# Side-chain substitutions in a minibinder against acylphosphatase

The target was an acylphosphatase from Alphaproteobacteria: MKSVHVIISGRVQGVWFRAWTQKKAMALGLTGWVKNRPDGKVEALFSGPTDQVETMLKNCQKGPPLARVDSIEQSPADAPESSEFSLLRPD

The starting design was an 89-residue minibinder: DDMSEEEKLETIKKIREQLIMNGFSPELTRILTDLLLNKSRSSKSIRSVYRLFREMDAVMDSPLPPYEKKLRAINLLKRYIKRNFGYNF

Structure prediction before any mutation:
Amino acid sequence: MKSVHVIISGRVQGVWFRAWTQKKAMALGLTGWVKNRPDGKVEALFSGPTDQVETMLKNCQKGPPLARVDSIEQSPADAPESSEFSLLRPD
Amino acid sequence: DDMSEEEKLETIKKIREQLIMNGFSPELTRILTDLLLNKSRSSKSIRSVYRLFREMDAVMDSPLPPYEKKLRAINLLKRYIKRNFGYNF
Repeated sequence: MKSVHVIISGRVQGVWFRAWTQKKAMALGLTGWVKNRPDGKVEALFSGPTDQVETMLKNCQKGPPLARVDSIEQSPADAPESSEFSLLRPD
Repeated sequence: DDMSEEEKLETIKKIREQLIMNGFSPELTRILTDLLLNKSRSSKSIRSVYRLFREMDAVMDSPLPPYEKKLRAINLLKRYIKRNFGYNF
């Protein structure tokens, strides 16, 4: 089991990145969340089997078709309390 | 017009893939992409689709139930097609 927090930079807002992320994460059986940041980046928490978390991170390097992912910052995180993968509102 | 023909075609392909990924019907997707290819293949027309997607993203941020979000996204796409190409559904 692995839990990772990511900050995704690039043209990643306004391209349905969050909806794409939720769909992919749920298909891999991951829990966590994704949200847009005020600075134009996308922030997410992925939690689940290590192989599936790593697959999700590879998927995020591409993103949805209209996205341009420039970088992904990763850091360790605690597992979420929820068993869902949520779309969070931007702050 | 600051896009090459290759860039325009690639961008239209990505627009098609994005619409299908988001769950729009193949028919509605084809209507937009065919109009972009055959009626108005300008960089202005293709780039205006990004504004449409930003409006759809704002619907996703609203407190509406999921089924209403989907209906509003469909109506935004239909309105865009009607306004920009004179297409009647």

All structures and outcomes described here were computed, so each verdict reflects a prediction about the interface and not a measured affinity.

The site centred on two target loops, one carrying Gly14 and Trp16 and the other Pro65 and Leu66, together with a helix bearing Arg18 and Trp20. In the starting model, binder helix 1 lay across target Pro65 and Leu66 and reached Trp16 and Trp20. Binder helix 3 ran from target Leu66 past Gly14 and Trp16 to Arg18 and Pro90. Each step was made on the current lead, the best design to that point, and compared with it.

## The surface around target Trp16 and Leu66

Step 1, Met21Trp/Asp57Trp, was predicted to diminish binding sharply, and the starting design remained the lead. Met21, in binder helix 1, had rested against target Trp20 and Pro65. Asp57, in helix 3, had touched target Gly14 and Trp16, hydrogen-bonded to the Gly14 backbone and formed a salt bridge with Arg18. The variant could not be placed reliably on the target. Added bulk and the loss of the carboxylate were both plausible causes, but their effects were not separated.

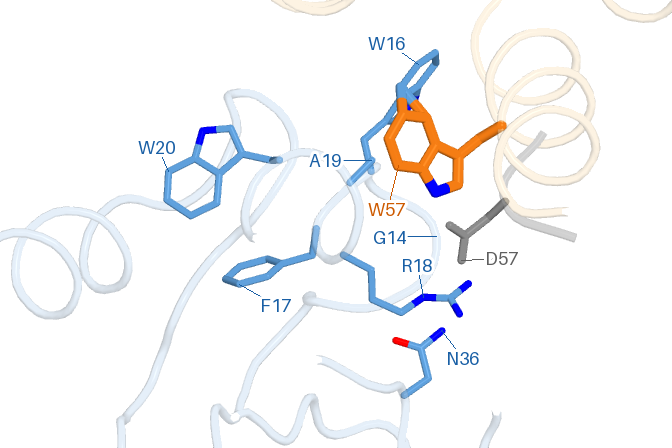
Asp57Trp near target Gly14, Trp16 and Arg18, with the old side chain in gray, the new one in orange and target residues in blue. In every panel, a dashed line is a polar contact in that particular model; only those that persist from model to model count as bonds in the text.

Phe53Tyr/Arg54Val, in step 2, was also predicted to bind far worse and was discarded. In binder helix 3, Phe53 had packed against target Leu66, while Arg54 only grazed target Gly14. No dependable bound model emerged. The tyrosine hydroxyl may have been poorly suited to a nonpolar contact, and the β-branched valine may have weakened the helix.

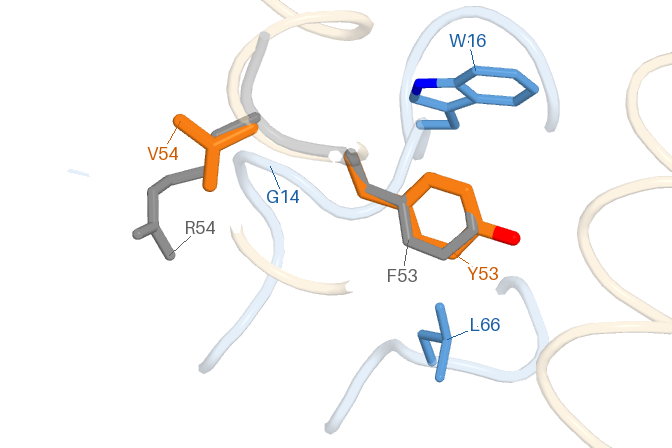
Phe53Tyr/Arg54Val with target Gly14, Trp16 and Leu66.

Step 3 introduced Ile15Tyr, which left predicted binding about the same and was not retained. Both side chains lay against target Leu66 from binder helix 1. Elsewhere, binder Arg54 and Asp61 gained packing on target Gly14 and Arg18, respectively, and binder Asp57 gained a hydrogen bond to the target Trp16 backbone. Binder Lys14, however, lost target Pro65, and binder Met21 lost target Trp20. The gains along helix 3 may have offset the losses along helix 1.

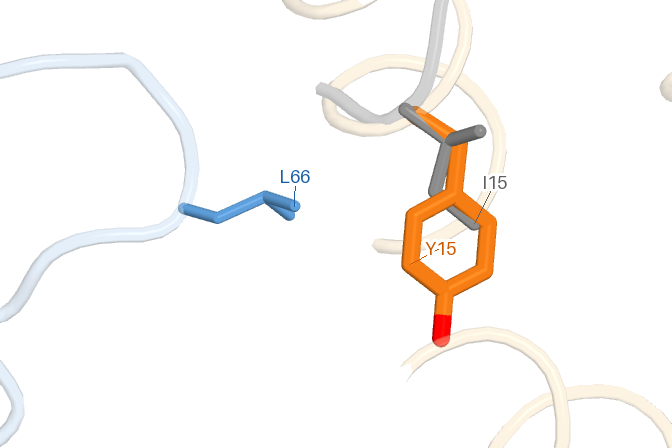
Ile15Tyr beside target Leu66.

In step 4, Ile15Leu/Ala73Met was expected to have little effect on affinity, so the lead stood. Leucine only brushed target Leu66, where isoleucine had packed against it. In binder helix 4, Ala73 had made no steady contact, whereas the longer methionine reached target Trp16. Either one nonpolar contact compensated for the other, or neither mattered much.

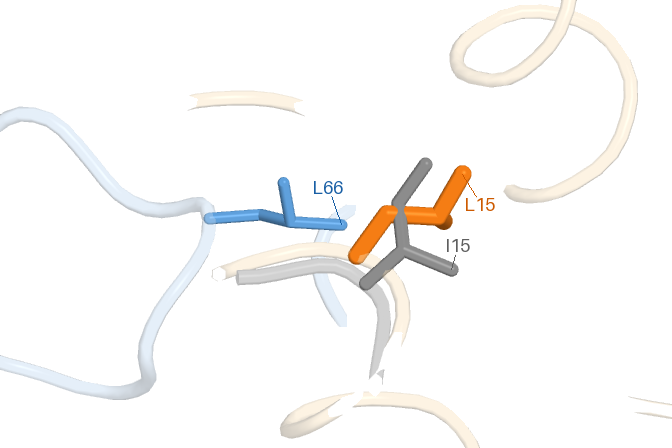
Ile15Leu beside target Leu66.

## Polar contacts at the target's Leu66 backbone and Arg18

Step 5 combined Lys14Met/Gln18Tyr, which was expected to reduce affinity greatly and was dropped. Both original residues of binder helix 1 had leaned on target Pro65, and Gln18 had also packed against target Leu66 and hydrogen-bonded to its backbone. The variant's position on the target was uncertain. A rigid tyrosine ring probably could not reproduce the geometry of the glutamine amide, although removing the lysine charge may also have contributed.

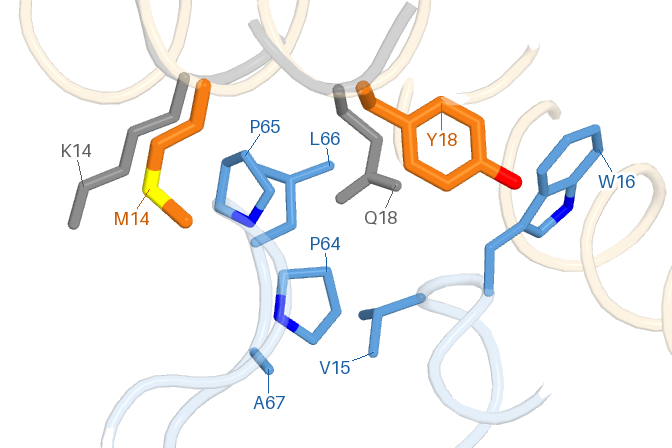
Lys14Met/Gln18Tyr laid onto the earlier design's pose, with target Trp16, Pro65 and Leu66.

The step 6 variant, Arg54Lys/Asp61Val, was predicted to bind worse and was set aside. Binder Arg54 had made only a glancing contact with target Gly14, and lysine preserved its charge. Asp61, further along helix 3, had formed a salt bridge with target Arg18 and touched Pro90. The new contacts could not be established, but valine cannot form an ion pair, which made the lost acid the likelier cause.

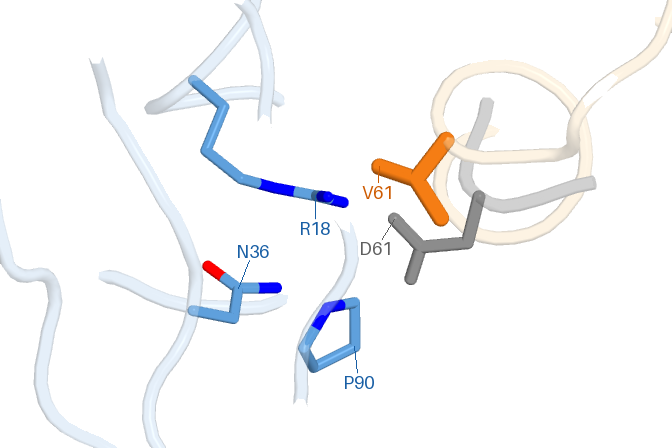
Asp61Val laid onto the earlier design's pose, with target Arg18, Asn36 and Pro90.

Gln18Arg, made alone in step 7, was predicted to diminish binding severely and was rejected. The binder's glutamine had fitted against target Pro65 and Leu66 while bonding to the Leu66 backbone, and the arginine variant gave no trustworthy complex. This result isolated binder position 18 as sensitive. Arginine can donate hydrogen bonds, but it is longer, charged and lacks the amide's acceptor oxygen, so polarity alone was apparently insufficient.

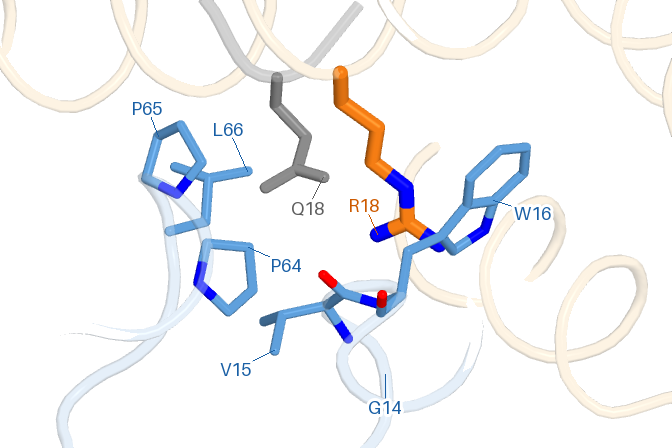
Gln18Arg laid onto the earlier design's pose, among target Val15, Trp16, Pro65 and Leu66.

## The target tryptophans and the periphery

Step 8, Met56Tyr, produced no appreciable change in predicted binding and was not carried forward. Tyrosine lay against target Trp16 from binder helix 3, as methionine had. Binder Gln18 and Leu19 also came into contact with that tryptophan, and the backbone of binder Met21 gained a hydrogen bond to target Lys23. The position evidently had room for a ring, but the contacts did not explain why these additions brought no benefit.

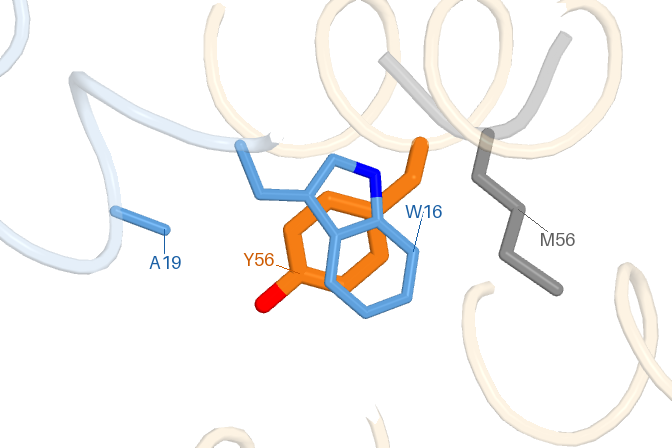
Met56Tyr with target Trp16 and Ala19.

With Met21Ala/Met56Ile, in step 9, the design was predicted to bind about as well as the current lead, which stayed in place. Shortening binder residue 21 removed its packing on target Trp20 and Pro65, while its backbone formed a hydrogen bond to target Lys23. Ile56 kept the contact with target Trp16, and binder Gln18, Leu19 and Phe53 joined it there. The Met21 side chain thus appeared dispensable, at least alongside this extra packing.

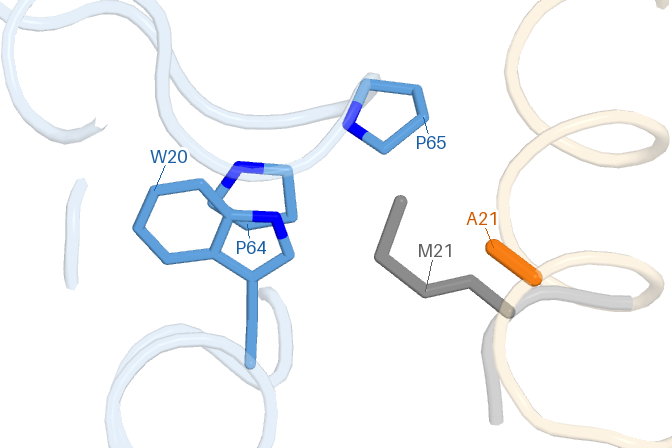
Met21Ala with target Trp20, Pro64 and Pro65.

Step 10 paired Phe53Tyr/Pro63Phe, which was expected to reduce affinity and was not kept. Binder Phe53 had rested on target Leu66, and Pro63, in the loop after helix 3, had scarcely reached target Arg89. The variant had no well-defined bound arrangement. Both designs containing Phe53Tyr had now lost ground, suggesting that the hydroxyl was unwelcome, although each carried a second substitution that could have been responsible.

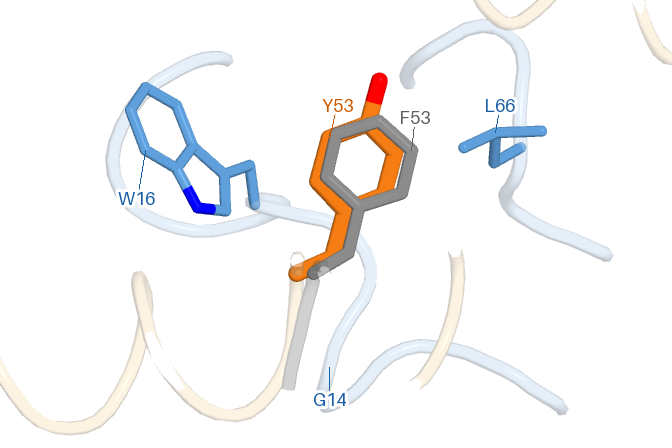
Phe53Tyr with target Gly14, Trp16 and Leu66.

Leu71Arg, in step 11, left the expected affinity essentially unchanged, and the lead was again retained. Neither leucine nor arginine at this position in binder helix 4 made a lasting contact with the target, which probably explained why a new charge mattered so little.

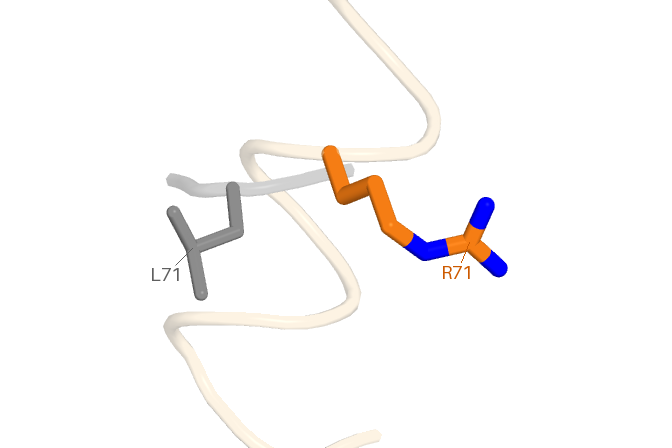
Leu71Arg, with no target residue close enough to be drawn.

## The target's Gly14 and Pro65 loops

In step 12, Glu17Asp/Asp57Ile was predicted to bind far worse and was discarded. Glu17, in binder helix 1, had packed against target Pro65, and aspartate kept its charge on a shorter side chain. Isoleucine at binder position 57 could supply neither the hydrogen bond to the target Gly14 backbone nor the salt bridge to Arg18. The complex could not be modelled with confidence. As in step 1, a large predicted loss accompanied a hydrophobic replacement of Asp57, though again with a second change present.

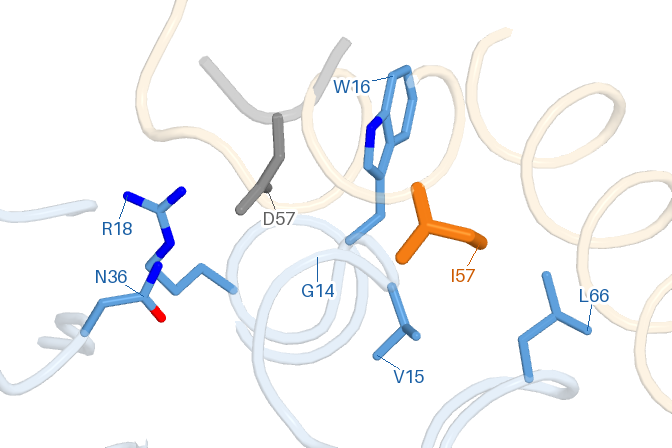
Asp57Ile laid onto the earlier design's pose, with target Gly14, Trp16 and Arg18.

Step 13, Asp57Glu/Ser62Glu, was predicted to boost binding, and both substitutions passed into the current lead. Glu57 kept the packing on target Gly14 and Trp16 and hydrogen-bonded to the backbones of both, where aspartate had bonded only to Gly14. Its salt bridge with target Arg18 was absent from this model. Binder loop residue 62 made no steady contact before or after. The longer acid may have reached the target backbone more comfortably, but an indirect effect of Glu62 could not be excluded.

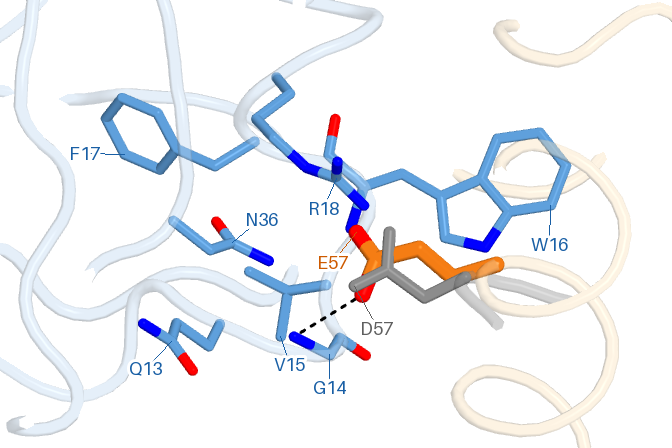
Asp57Glu with target Gly14, Val15, Trp16 and Arg18.

For Glu17Phe/Gln18Phe, in step 14, affinity was expected to fall steeply, and the pair was rejected. In the current lead, binder Glu17 touched target Pro65, and binder Gln18 touched both Pro65 and Leu66. No reliable placement was found for the variant. Although proline and leucine offer a nonpolar surface, adjacent phenyl rings may have been too bulky for it, consistent with the results for tyrosine and arginine at binder position 18.

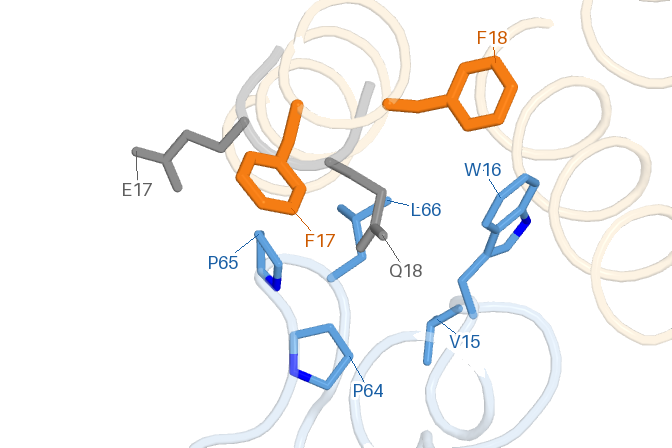
Glu17Phe/Gln18Phe laid onto the earlier design's pose, with target Trp16, Pro65 and Leu66.

Step 15 introduced Thr11Ile, which was predicted to bind much as before and was not adopted. Both threonine and isoleucine at this helix 1 position of the binder merely skimmed target Leu66. The residue probably lay too far out for added hydrophobicity to help.

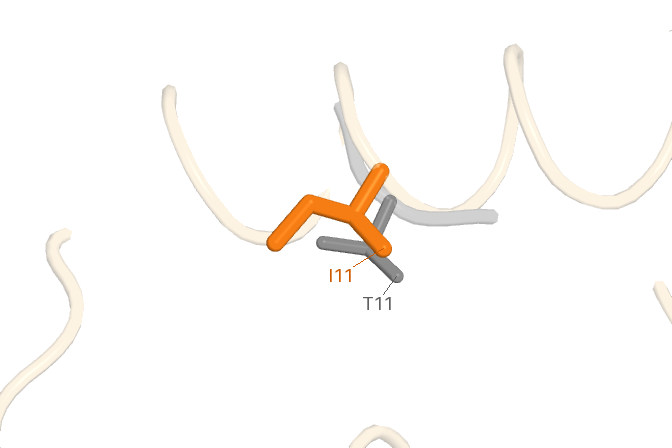
Thr11Ile, with no target residue near enough to be shown.

## The target's Arg18 helix and C-terminal loop

Asp61Leu, in step 16, was predicted to diminish binding and was dropped. Binder Asp61 had formed a salt bridge with target Arg18, which leucine could not replace, and the variant's bound position was unresolved. This single substitution supported the reading of step 6, since both nonpolar replacements were consistent with a need for an acid opposite the target arginine.

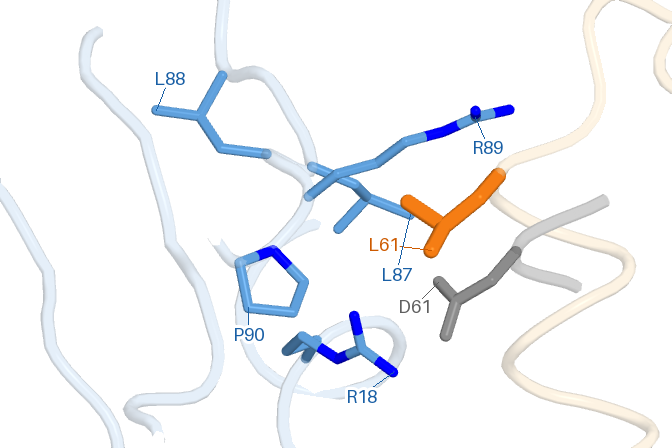
Asp61Leu with target Arg18, Arg89 and Pro90.

In step 17, Lys14Arg/Pro63Tyr was expected to enhance affinity and became the current lead. Binder Lys14 had touched target Pro65 and Leu66 in the preceding lead, whereas arginine touched only Pro65. Binder Pro63 had lacked a steady contact, but tyrosine packed against target Arg89, a pairing that can benefit from attraction between a ring and a cation. Binder Tyr50 also gained a hydrogen bond to target Arg11, and binder Met60 replaced Met56 against target Trp16. The new loop contact offered a plausible explanation, but neither substitution was tested alone, and phenylalanine at position 63 had been part of an unfavorable pair in step 10.

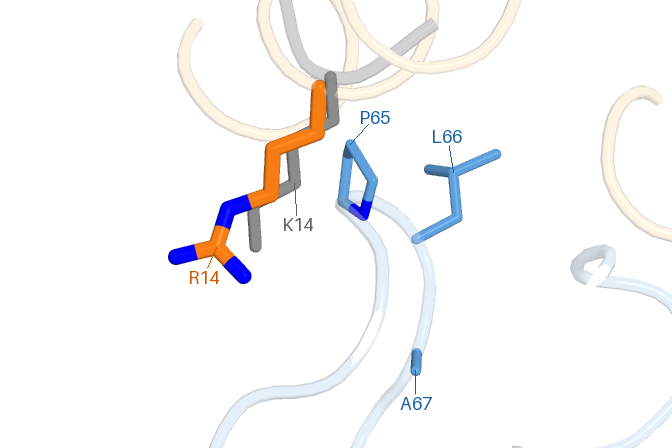
Lys14Arg with target Pro65, Leu66 and Ala67.

Step 18, Asn22Phe, was predicted to bind better and was carried forward. Asparagine in binder helix 1 had touched only target Trp16, whereas phenylalanine lay against Trp16, Ala19 and Trp20. Binder Arg14 gained contact with target Leu66, as did binder Gln18 and Phe24 with target Trp16. Binder Met21, Tyr50 and Asp61 lost their respective contacts with target Trp20, Arg11 and Pro90. The improvement belonged to this one substitution, probably because the ring covered a nonpolar patch that the small amide had left exposed.

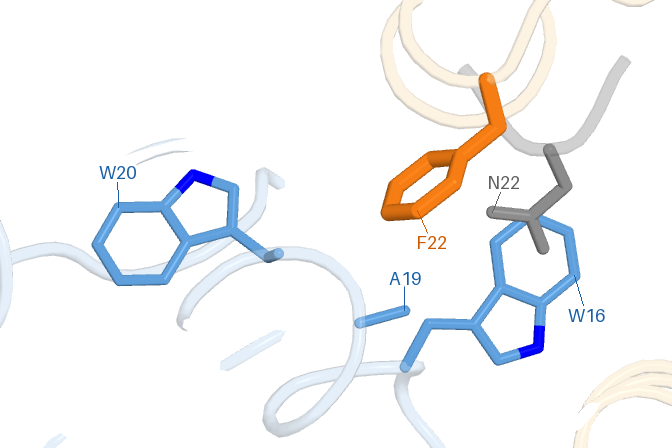
Asn22Phe with target Trp16, Ala19 and Trp20.

## The interface as a whole

The best design carried Lys14Arg/Asn22Phe/Asp57Glu/Ser62Glu/Pro63Tyr and was predicted to bind far better than the starting design: DDMSEEEKLETIKRIREQLIMFGFSPELTRILTDLLLNKSRSSKSIRSVYRLFREMEAVMDEYLPPYEKKLRAINLLKRYIKRNFGYNF

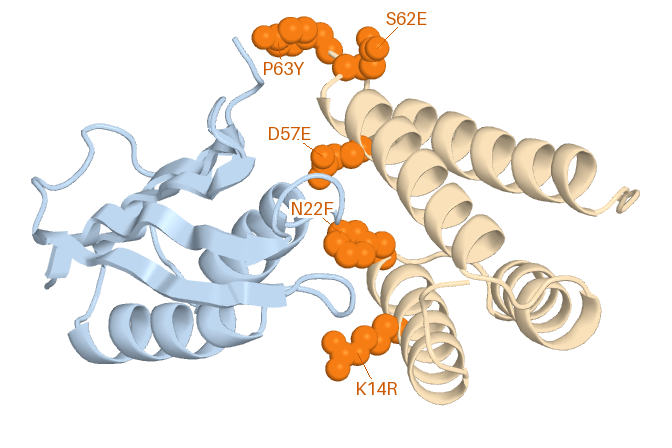
The whole final complex, with the target in pale blue, the binder in pale orange and side chains that differ from the start as orange spheres.

The predictions favored nonpolar cover around target Trp16 and Leu66, bordered by well-fitted polar groups. Phenylalanine at binder position 22 was the one gain traced to a single substitution. In the final model, binder Phe24, Phe53, Met56 and Met60 joined it around target Trp16, while binder Ile15, Tyr50 and Phe53 covered target Leu66. The preferred polar residues on the binder were Gln18, bonded to the backbones of target Val15 and Leu66; Glu57, bonded to those of target Gly14 and Trp16; and Asp61. Both acids formed salt bridges with target Arg18 in that model. Binder Arg14 and Tyr63, against target Pro65 and Arg89, were favored as a pair.

Binder positions 11, 15, 56, 71 and 73 accepted the changes tried without benefit. The predictions argued against larger side chains in place of Gln18 and nonpolar ones in place of Asp61 and, on the evidence of paired substitutions only, against hydrophobic residues at position 57 and tyrosine at position 53.